Side-chain replacements in a minibinder against a Pseudonocardiaceae 3D domain-containing protein

Target sequence: MPNAVGTITFYAAEDNDPPGSREIAFPEVLHGRAGGTGTFADPLTFAAADGVFAPGTRIYVPDVKRYFILEDTCATCSGSHIDLWVGPATDSAVLDCEDALTHDDARPYEVAPPPTLPVTPGDLYRSGTCFKP

Starting minibinder, 94 residues: QVVLDAEAVSRNNPDFRGPDGEPRVLVALAMRNGEPVEYKVVVQLPPGAPPVLKIYEKEEKGARKVFERELPPEAADITPEELLALTLEALAAL

Computed backbone of the complex, before any changes:
């Protein structure tokens, strides 16, 4: 059951500085770099404001049917705002996918979720194809 | 009111056609009402369709599309100078 509500945004390697970077603030947590498949056992990276979540906090996001783990920071995020890794793509179409996935309003998600929730595994953006809920 | 920093735009176009071949200004730093705003500007070249100018307002991580305009077919061959001029025009319209 969702137990949090916040702004949900998305990022890819294209958005990083330099473009293509997969560096994360907490490489010791799981992946070393931004990654994952979105399963409970191999959640995708997410970022949030420093100090809001303990590194290694797992969440489930119903909007995208995937698990995420806190491994990165987002300096412009505040409160319950989460920033979700969509994949290592650097082509400009990934920006269209991020825009399409982003809602204008706050969205529900679950902190410390059970391992039994439905998963569509893999990157949210891959080879010109954006996840379609 | 958007005022473009021409030095920042020039700095942010070091590889005019990125690895995907699309003309782009990767990051344009602008001032809006006295505050800095960063944009990413690209001319997308979809197969079998006209070129499309798109501008995204850059969050630290992530992007929101704020401008989109279909371009004439010759824009596929746009020069860096032409793209900069088009970028300035488009940002002034925001």
């Amino acid at each position: 059951m969702p137990n949090a509500v916040g702004t949900i945004t998305f990022y890819a390697a294209e958005d990083n500085d330099p473009p293509g970077s997969r560096e994360i603030a907490f490489p010791e947590v799981l992946h070393g770099r931004a990654g994952g498949t979105g399963t409970f056992a191999d959640p995708l990276t997410f970022a949030a404001a420093d100090g809001v979540f303990a590194p290694g906090t797992r969440i489930y996001v119903p909007d995208v049917k995937r698990y995420f783990i806190l491994e990165d920071t987002c300096a412009t995020c505040s409160g319950s705002h989460i920033d979700l890794w969509v994949g290592p793509a650097t082509d400009s179409a990934v920006l269209d996918c991020e825009d399409a996935l982003t809602h204008d309003d706050a969205r529900p998600y679950e902190v410390a979720p059970p391992p039994t929730l439905p998963v569509t595994p893999g990157d949210l953006y891959r080879s010109g194809t954006c996840f379609k809920p | 009111q958007v005022v473009l920093d021409a030095e920042a735009v020039s700095r942010n176009n070091p590889d005019f056609r990125g690895p995907d071949g699309e003309p782009r200004v990767l990051v344009a730093l602008a001032m809006r009402n006295g505050e800095p705003v960063e944009y990413k500007v690209v001319v997308q070249l979809p197969p079998g369709a006209p070129p499309v100018l798109k501008i995204y307002e850059k969050e630290e991580k992530g992007a929101r599309k704020v401008f989109e305009r279909e371009l004439p077919p010759e824009a596929a061959d746009i020069t860096p100078e032409e793209l900069l001029a088009l970028t300035l025009e488009a940002l002034a319209a925001l």

The site on this 3D domain-containing protein was largely acidic. It included a target helix bearing Ser92, Leu95, Asp96 and Asp99, a loop spanning Glu14 to Asp17, and strands bearing Tyr11 and Asp72.

All structures and binding effects here were predicted by computer, not measured in a laboratory. Below, residues belong to the binder unless marked as the target's, and "the parent" means the best design so far.

1. The first candidate had methionine in place of loop residue Glu22 and leucine in place of strand residue Lys58. The originals hydrogen-bonded to target Ser92 and the target Asp15 backbone, respectively. With these swapped in, the binder ended up weaker in the prediction. No reliable pose emerged, perhaps because neither hydrophobic side chain could keep those bonds.

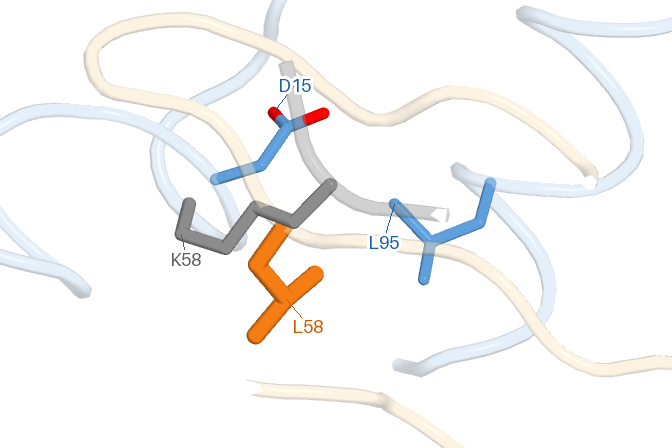
Leucine in place of Lys58 near target Asp15 and Leu95, with the old side chain gray, the new orange and target residues blue. Here and below, any dashes link polar atoms that lie close in one sampled model; the discussion ignores those that don't recur across predictions.

2. Valine replaced Gly62, which grazed target Tyr11 and Asp15, and leucine replaced Lys65, whose backbone bonded to target Asp99. The candidate was predicted to underperform the parent badly. Its placement was uncertain; branched valine may have crowded the fifth strand's approach.

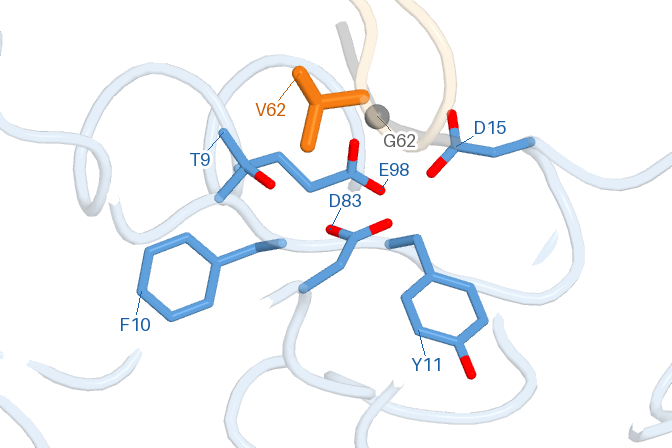
Valine in place of Gly62, overlaid on the parent's pose near target Phe10, Tyr11 and Asp15.

3. Tyrosine replaced Gln44, a third-strand residue hydrogen-bonded to target Ser92 and Asp96, and serine replaced Ala63, which brushed target Asp15 and Leu95. The computed effect on binding was a large reduction. No dependable complex was modelled. Losing glutamine's amide was a plausible cause, though neither replacement was tested alone.

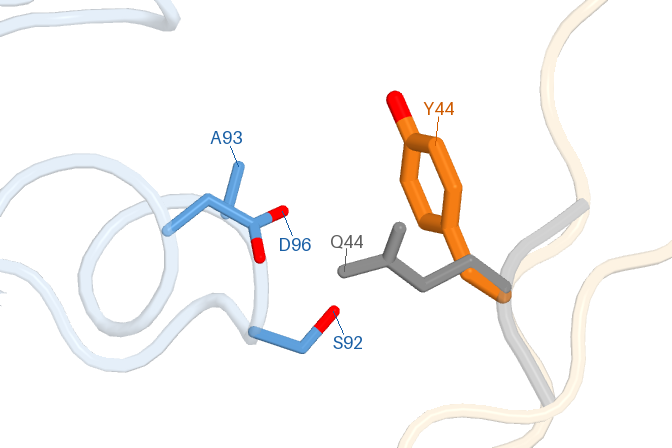
Tyrosine in place of Gln44, overlaid near target Ser92, Ala93 and Asp96.

4. Threonine replaced Val42, which rested against target Ser92, and lysine replaced Arg64, which salt-bridged target Asp99 and Asp104. Predicted binding ended up far weaker, without a settled pose. Lysine kept the charge but perhaps could not span both carboxylates as arginine had.

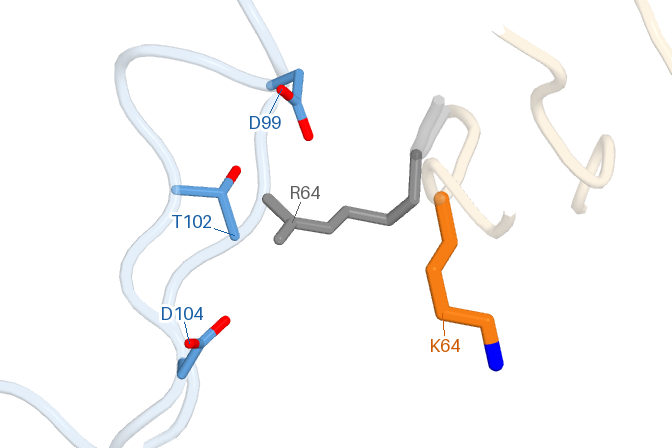
Lysine in place of Arg64 near target Asp99, Thr102 and Asp104.

5. Aspartate replaced loop residue Glu60, which lay against target Ala75 and Thr76, and proline replaced the lightly contacting Gly62. This candidate underperformed the parent in the model and could not be placed reliably. Shorter reach or proline's restricted backbone might have been responsible.

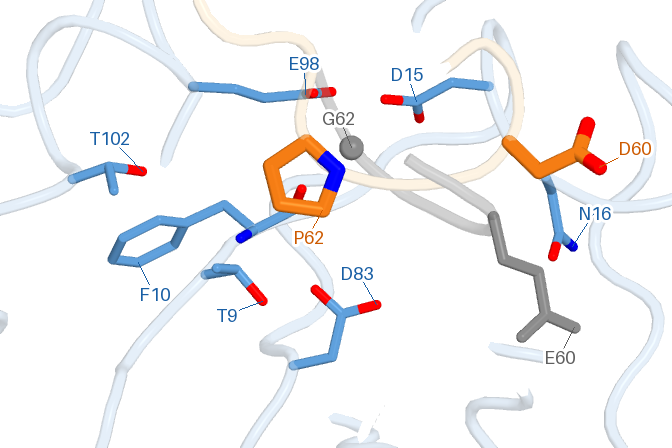
Aspartate in place of Glu60 and proline in place of Gly62 near target Thr9, Asp15 and Glu98.

6. Histidine replaced Lys40, salt-bridged to target Glu14, and asparagine replaced Lys61, which lay on target Tyr11 and paired with target Asp72. The effect was a steep drop in predicted binding. Contacts were unresolved, but removing positive charge probably suited this acidic surface poorly.

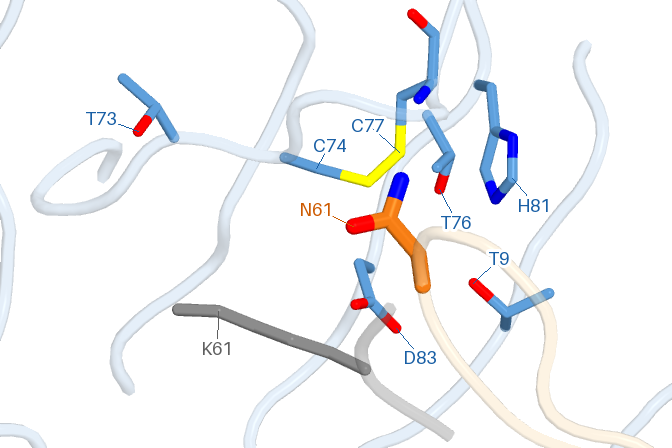
Asparagine in place of Lys61, overlaid near target Cys74, His81 and Asp83.

7. Valine replaced Glu22 and isoleucine replaced Val42, both contacts of target Ser92, while asparagine replaced Gly62 beside target Asp15. The modelled binder came out much weaker. With no trustworthy pose, crowding at position 42 or 62 remained a guess.

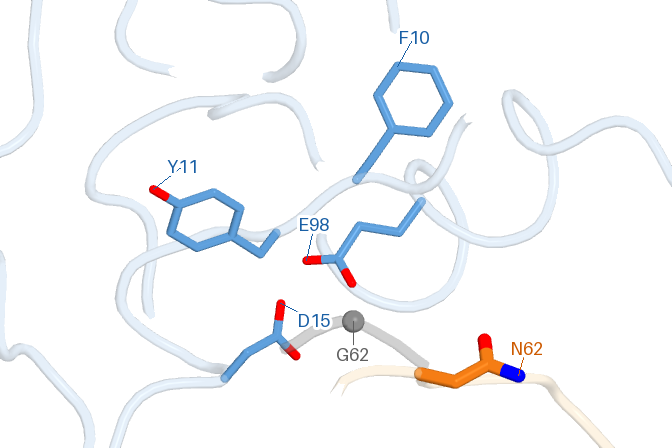
Asparagine in place of Gly62, overlaid near target Tyr11, Asp15 and Glu98.

8. Leucine replaced Lys40, the partner of target Glu14, and phenylalanine replaced Gln44, the partner of target Ser92 and Asp96. The candidate was predicted to fall far short of the parent. It had no clear pose, possibly because phenylalanine could not supply glutamine's hydrogen bonds.

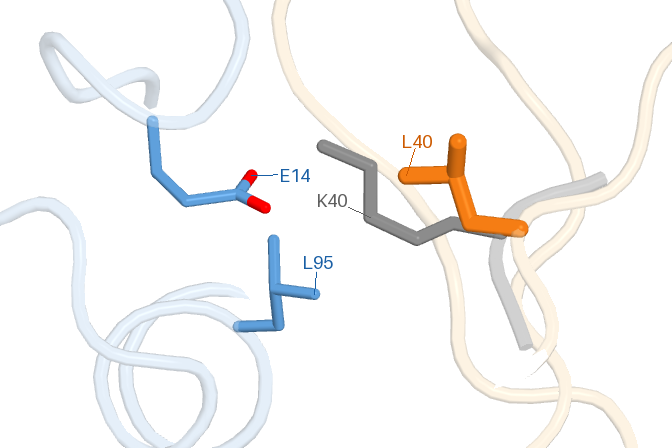
Leucine in place of Lys40, overlaid near target Glu14 and Leu95.

9. Alanine replaced fourth-strand Tyr56, which leaned on target Leu95 and bonded to target Asp96, and arginine replaced Lys61 beside target Asp72. The computed effect was a large loss of binding, with the arrangement left uncertain. Either the missing ring or arginine's broader tip could have explained it.

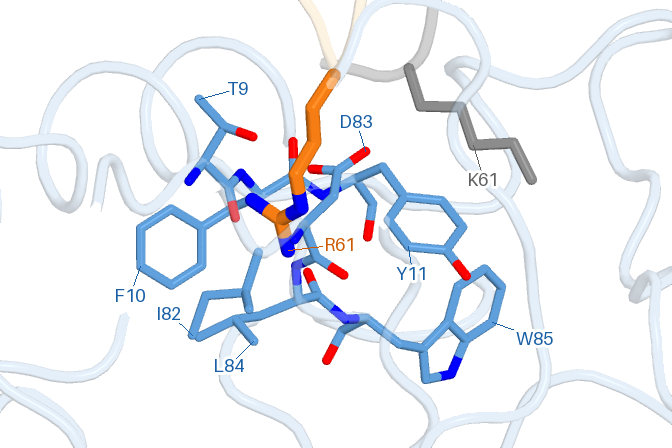
Arginine in place of Lys61, overlaid near target Tyr11, Asp83 and Trp85.

10. Serine replaced Gln44 and isoleucine replaced Lys65, both hydrogen-bonded to the target helix. Expected binding ended up far weaker, and no firm pose appeared. Serine, though polar, was perhaps too short to bridge target Ser92 and Asp96.

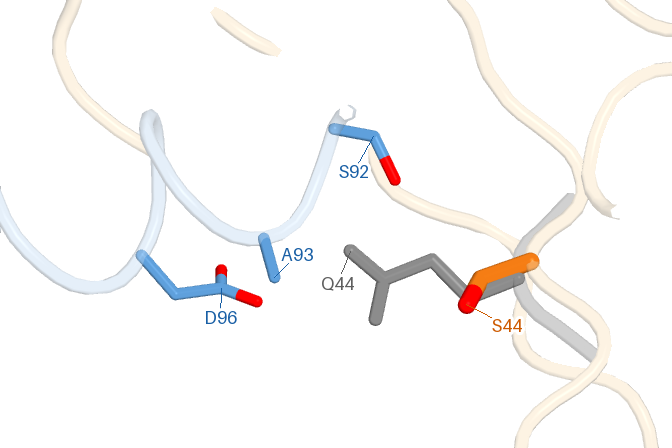
Serine in place of Gln44, overlaid near target Ser92, Ala93 and Asp96.

11. Glutamate replaced Ala63, which skimmed target Asp15, Glu98 and Asp99, and tyrosine replaced Lys65 beside target Asp99. The candidate greatly underperformed the parent, still the starting design, in the prediction. No contacts could be trusted, but repulsion among carboxylates seemed plausible.

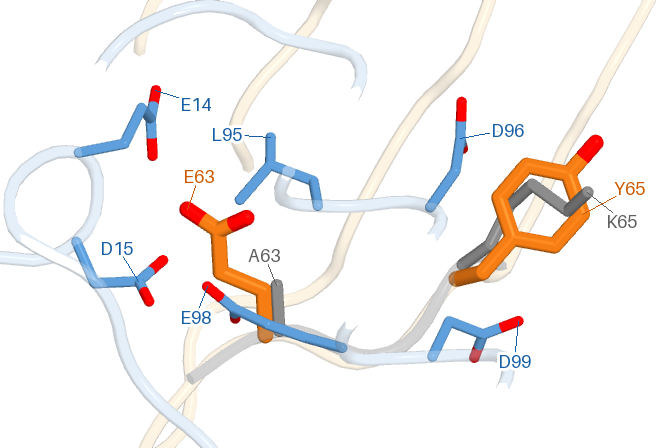
Glutamate in place of Ala63 and tyrosine in place of Lys65, overlaid near target Asp15, Glu98 and Asp99.

12. Threonine replaced loop residue Asp20, which grazed target Asp91 and Ser92, and serine replaced Ala63 beside target Asp15. The effect on predicted binding was a large improvement, making this the parent. Ser63 nestled against target Asp15, hydrogen-bonding through backbone and side chain, while Thr20 made no lasting contact. Lys65 gained packing against target Asp99, and Gln44 lost its bond to target Ser92. The new hydroxyl, the removed negative charge, or both may have helped. Serine's presence here also cast suspicion on Tyr44 in candidate 3.

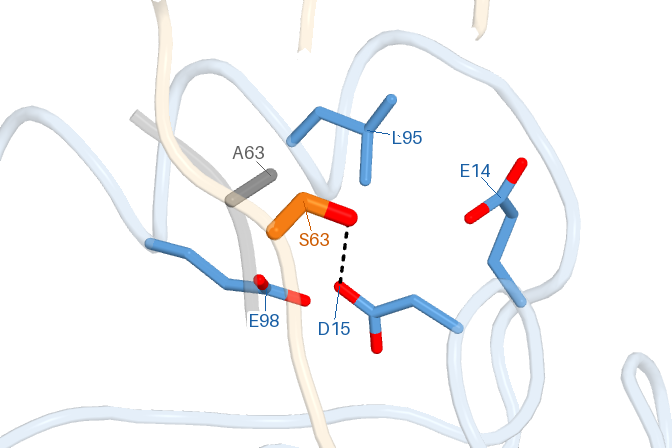
Serine in place of Ala63 near target Asp15, Leu95 and Glu98.

13. Aspartate replaced Glu60, which touched target Ala75 and the like-charged target Asp17, and alanine replaced Lys61, which engaged target Tyr11, Asn16 and Asp72. The binder ended up far weaker in the model. The pose shifted: the Asp60 backbone bonded to target His81, Ala61 made only glancing contact, and Lys58, Gly62 and Ser63 lost interactions with target Asp15. Losing lysine's reach and charge probably outweighed gains at target Ser92 and Asp99, though aspartate may have contributed.

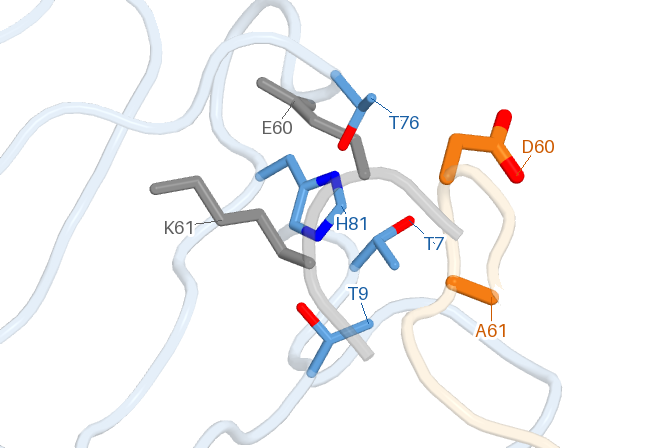
Alanine in place of Lys61 and aspartate in place of Glu60 near target Thr9 and His81, with the old binder laid onto the new pose.

14. Serine replaced Val25, which brushed target Ser92; histidine replaced Lys54, salt-bridged to target Asp96; and arginine replaced Gly62, bonded backbone to backbone with target Asp15. The candidate was computed to trail the parent by far. Its position was unresolved, with a broken salt bridge or bulk at 62 among the likely causes.

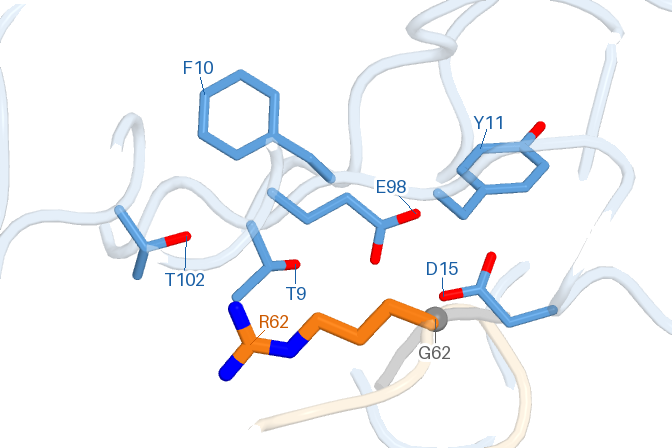
Arginine in place of Gly62, overlaid near target Tyr11, Asp15 and Glu98.

15. Leucine in place of Lys40 and phenylalanine in place of Gln44 recurred on the newer parent, where lysine touched target Glu14 and Leu95 and glutamine bonded to target Asp96. The predicted effect was again a large reduction, without a credible pose. Every replacement of Gln44 had accompanied a loss, suggesting that its amide mattered.

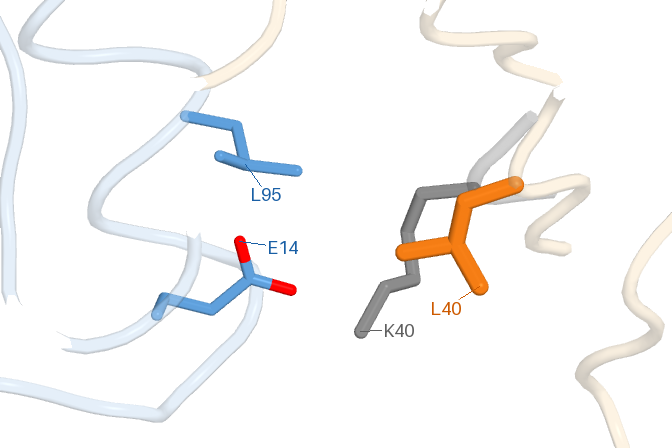
Leucine in place of Lys40, overlaid near target Glu14 and Leu95.

16. Aspartate replaced Met31, which had no stable target contact, and glycine replaced Glu60 beside target Asp17 and Ala75. The binder ended up stronger in the prediction and became the parent. In a shifted pose, the Gly60 backbone bonded to target Thr76, while Asp31 stayed unengaged. Glu22 and Gln44 regained bonds to target Ser92, and Lys58 let go of target Asp15. Glycine may have relieved repulsion that aspartate would have retained, or let the loop adjust.

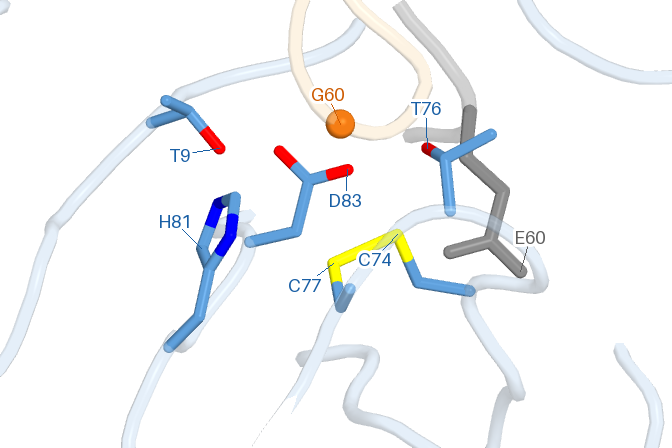
Glycine in place of Glu60 near target Cys74, Thr76 and His81, with the old binder laid onto the new pose.

17. Leucine replaced Phe16 and arginine replaced Ala30, neither in regular contact with the target, and leucine replaced Lys40, still paired with target Glu14. The candidate was predicted to outperform the parent and was kept. Loop residue Leu16 settled against target Ser92 as Glu22 and Val42 lost contact with it. Arg30 found no steady partner, and Leu40 only grazed target Glu14 and Leu95. Arg11 and Asn13 now engaged target Glu14, probably compensating for the lysine. This hinted that Phe44 had been the bigger problem in candidates 8 and 15.

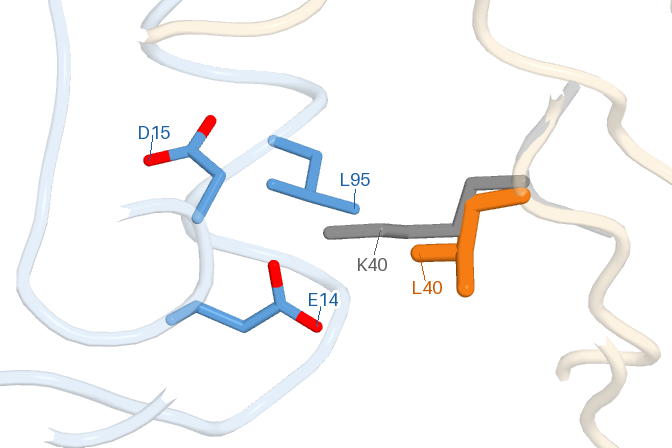
Leucine in place of Lys40 near target Glu14, Asp15 and Leu95.

Candidate 17 was the best overall, with a confidently modelled interface and far better predicted binding than the start. It carried Leu16, Thr20, Arg30, Asp31, Leu40, Gly60 and Ser63.

Final sequence: QVVLDAEAVSRNNPDLRGPTGEPRVLVALRDRNGEPVEYLVVVQLPPGAPPVLKIYEKEGKGSRKVFERELPPEAADITPEELLALTLEALAAL

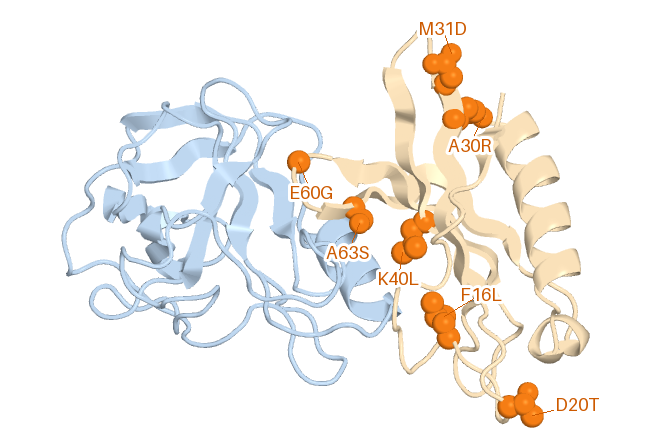
The whole final complex, with the target pale blue, the binder pale orange and side chains that differ from the start as orange spheres.

The predictions favored long, positive side chains facing the target's acids: Arg11 at target Glu14, Lys54 at target Asp96, Lys61 at target Asp72, and Arg64 at target Asp99 and Asp104. Along the target helix they favored an amide at 44, tyrosine's ring and hydroxyl at 56, a backbone bond from Lys65, and loop contacts from the binder's Asp15 and Leu16. Small residues suited the stretch around Lys61, with glycine at 60 and 62 and serine at 63 facing target Asp15.

Because replacements always came together, individual blame remained an inference. Still, the predictions argued against larger residues at 62, acids at 60 or 63, hydrophobic residues at 65, and giving up Gln44, Lys61 or Arg64, even for similar chemistry.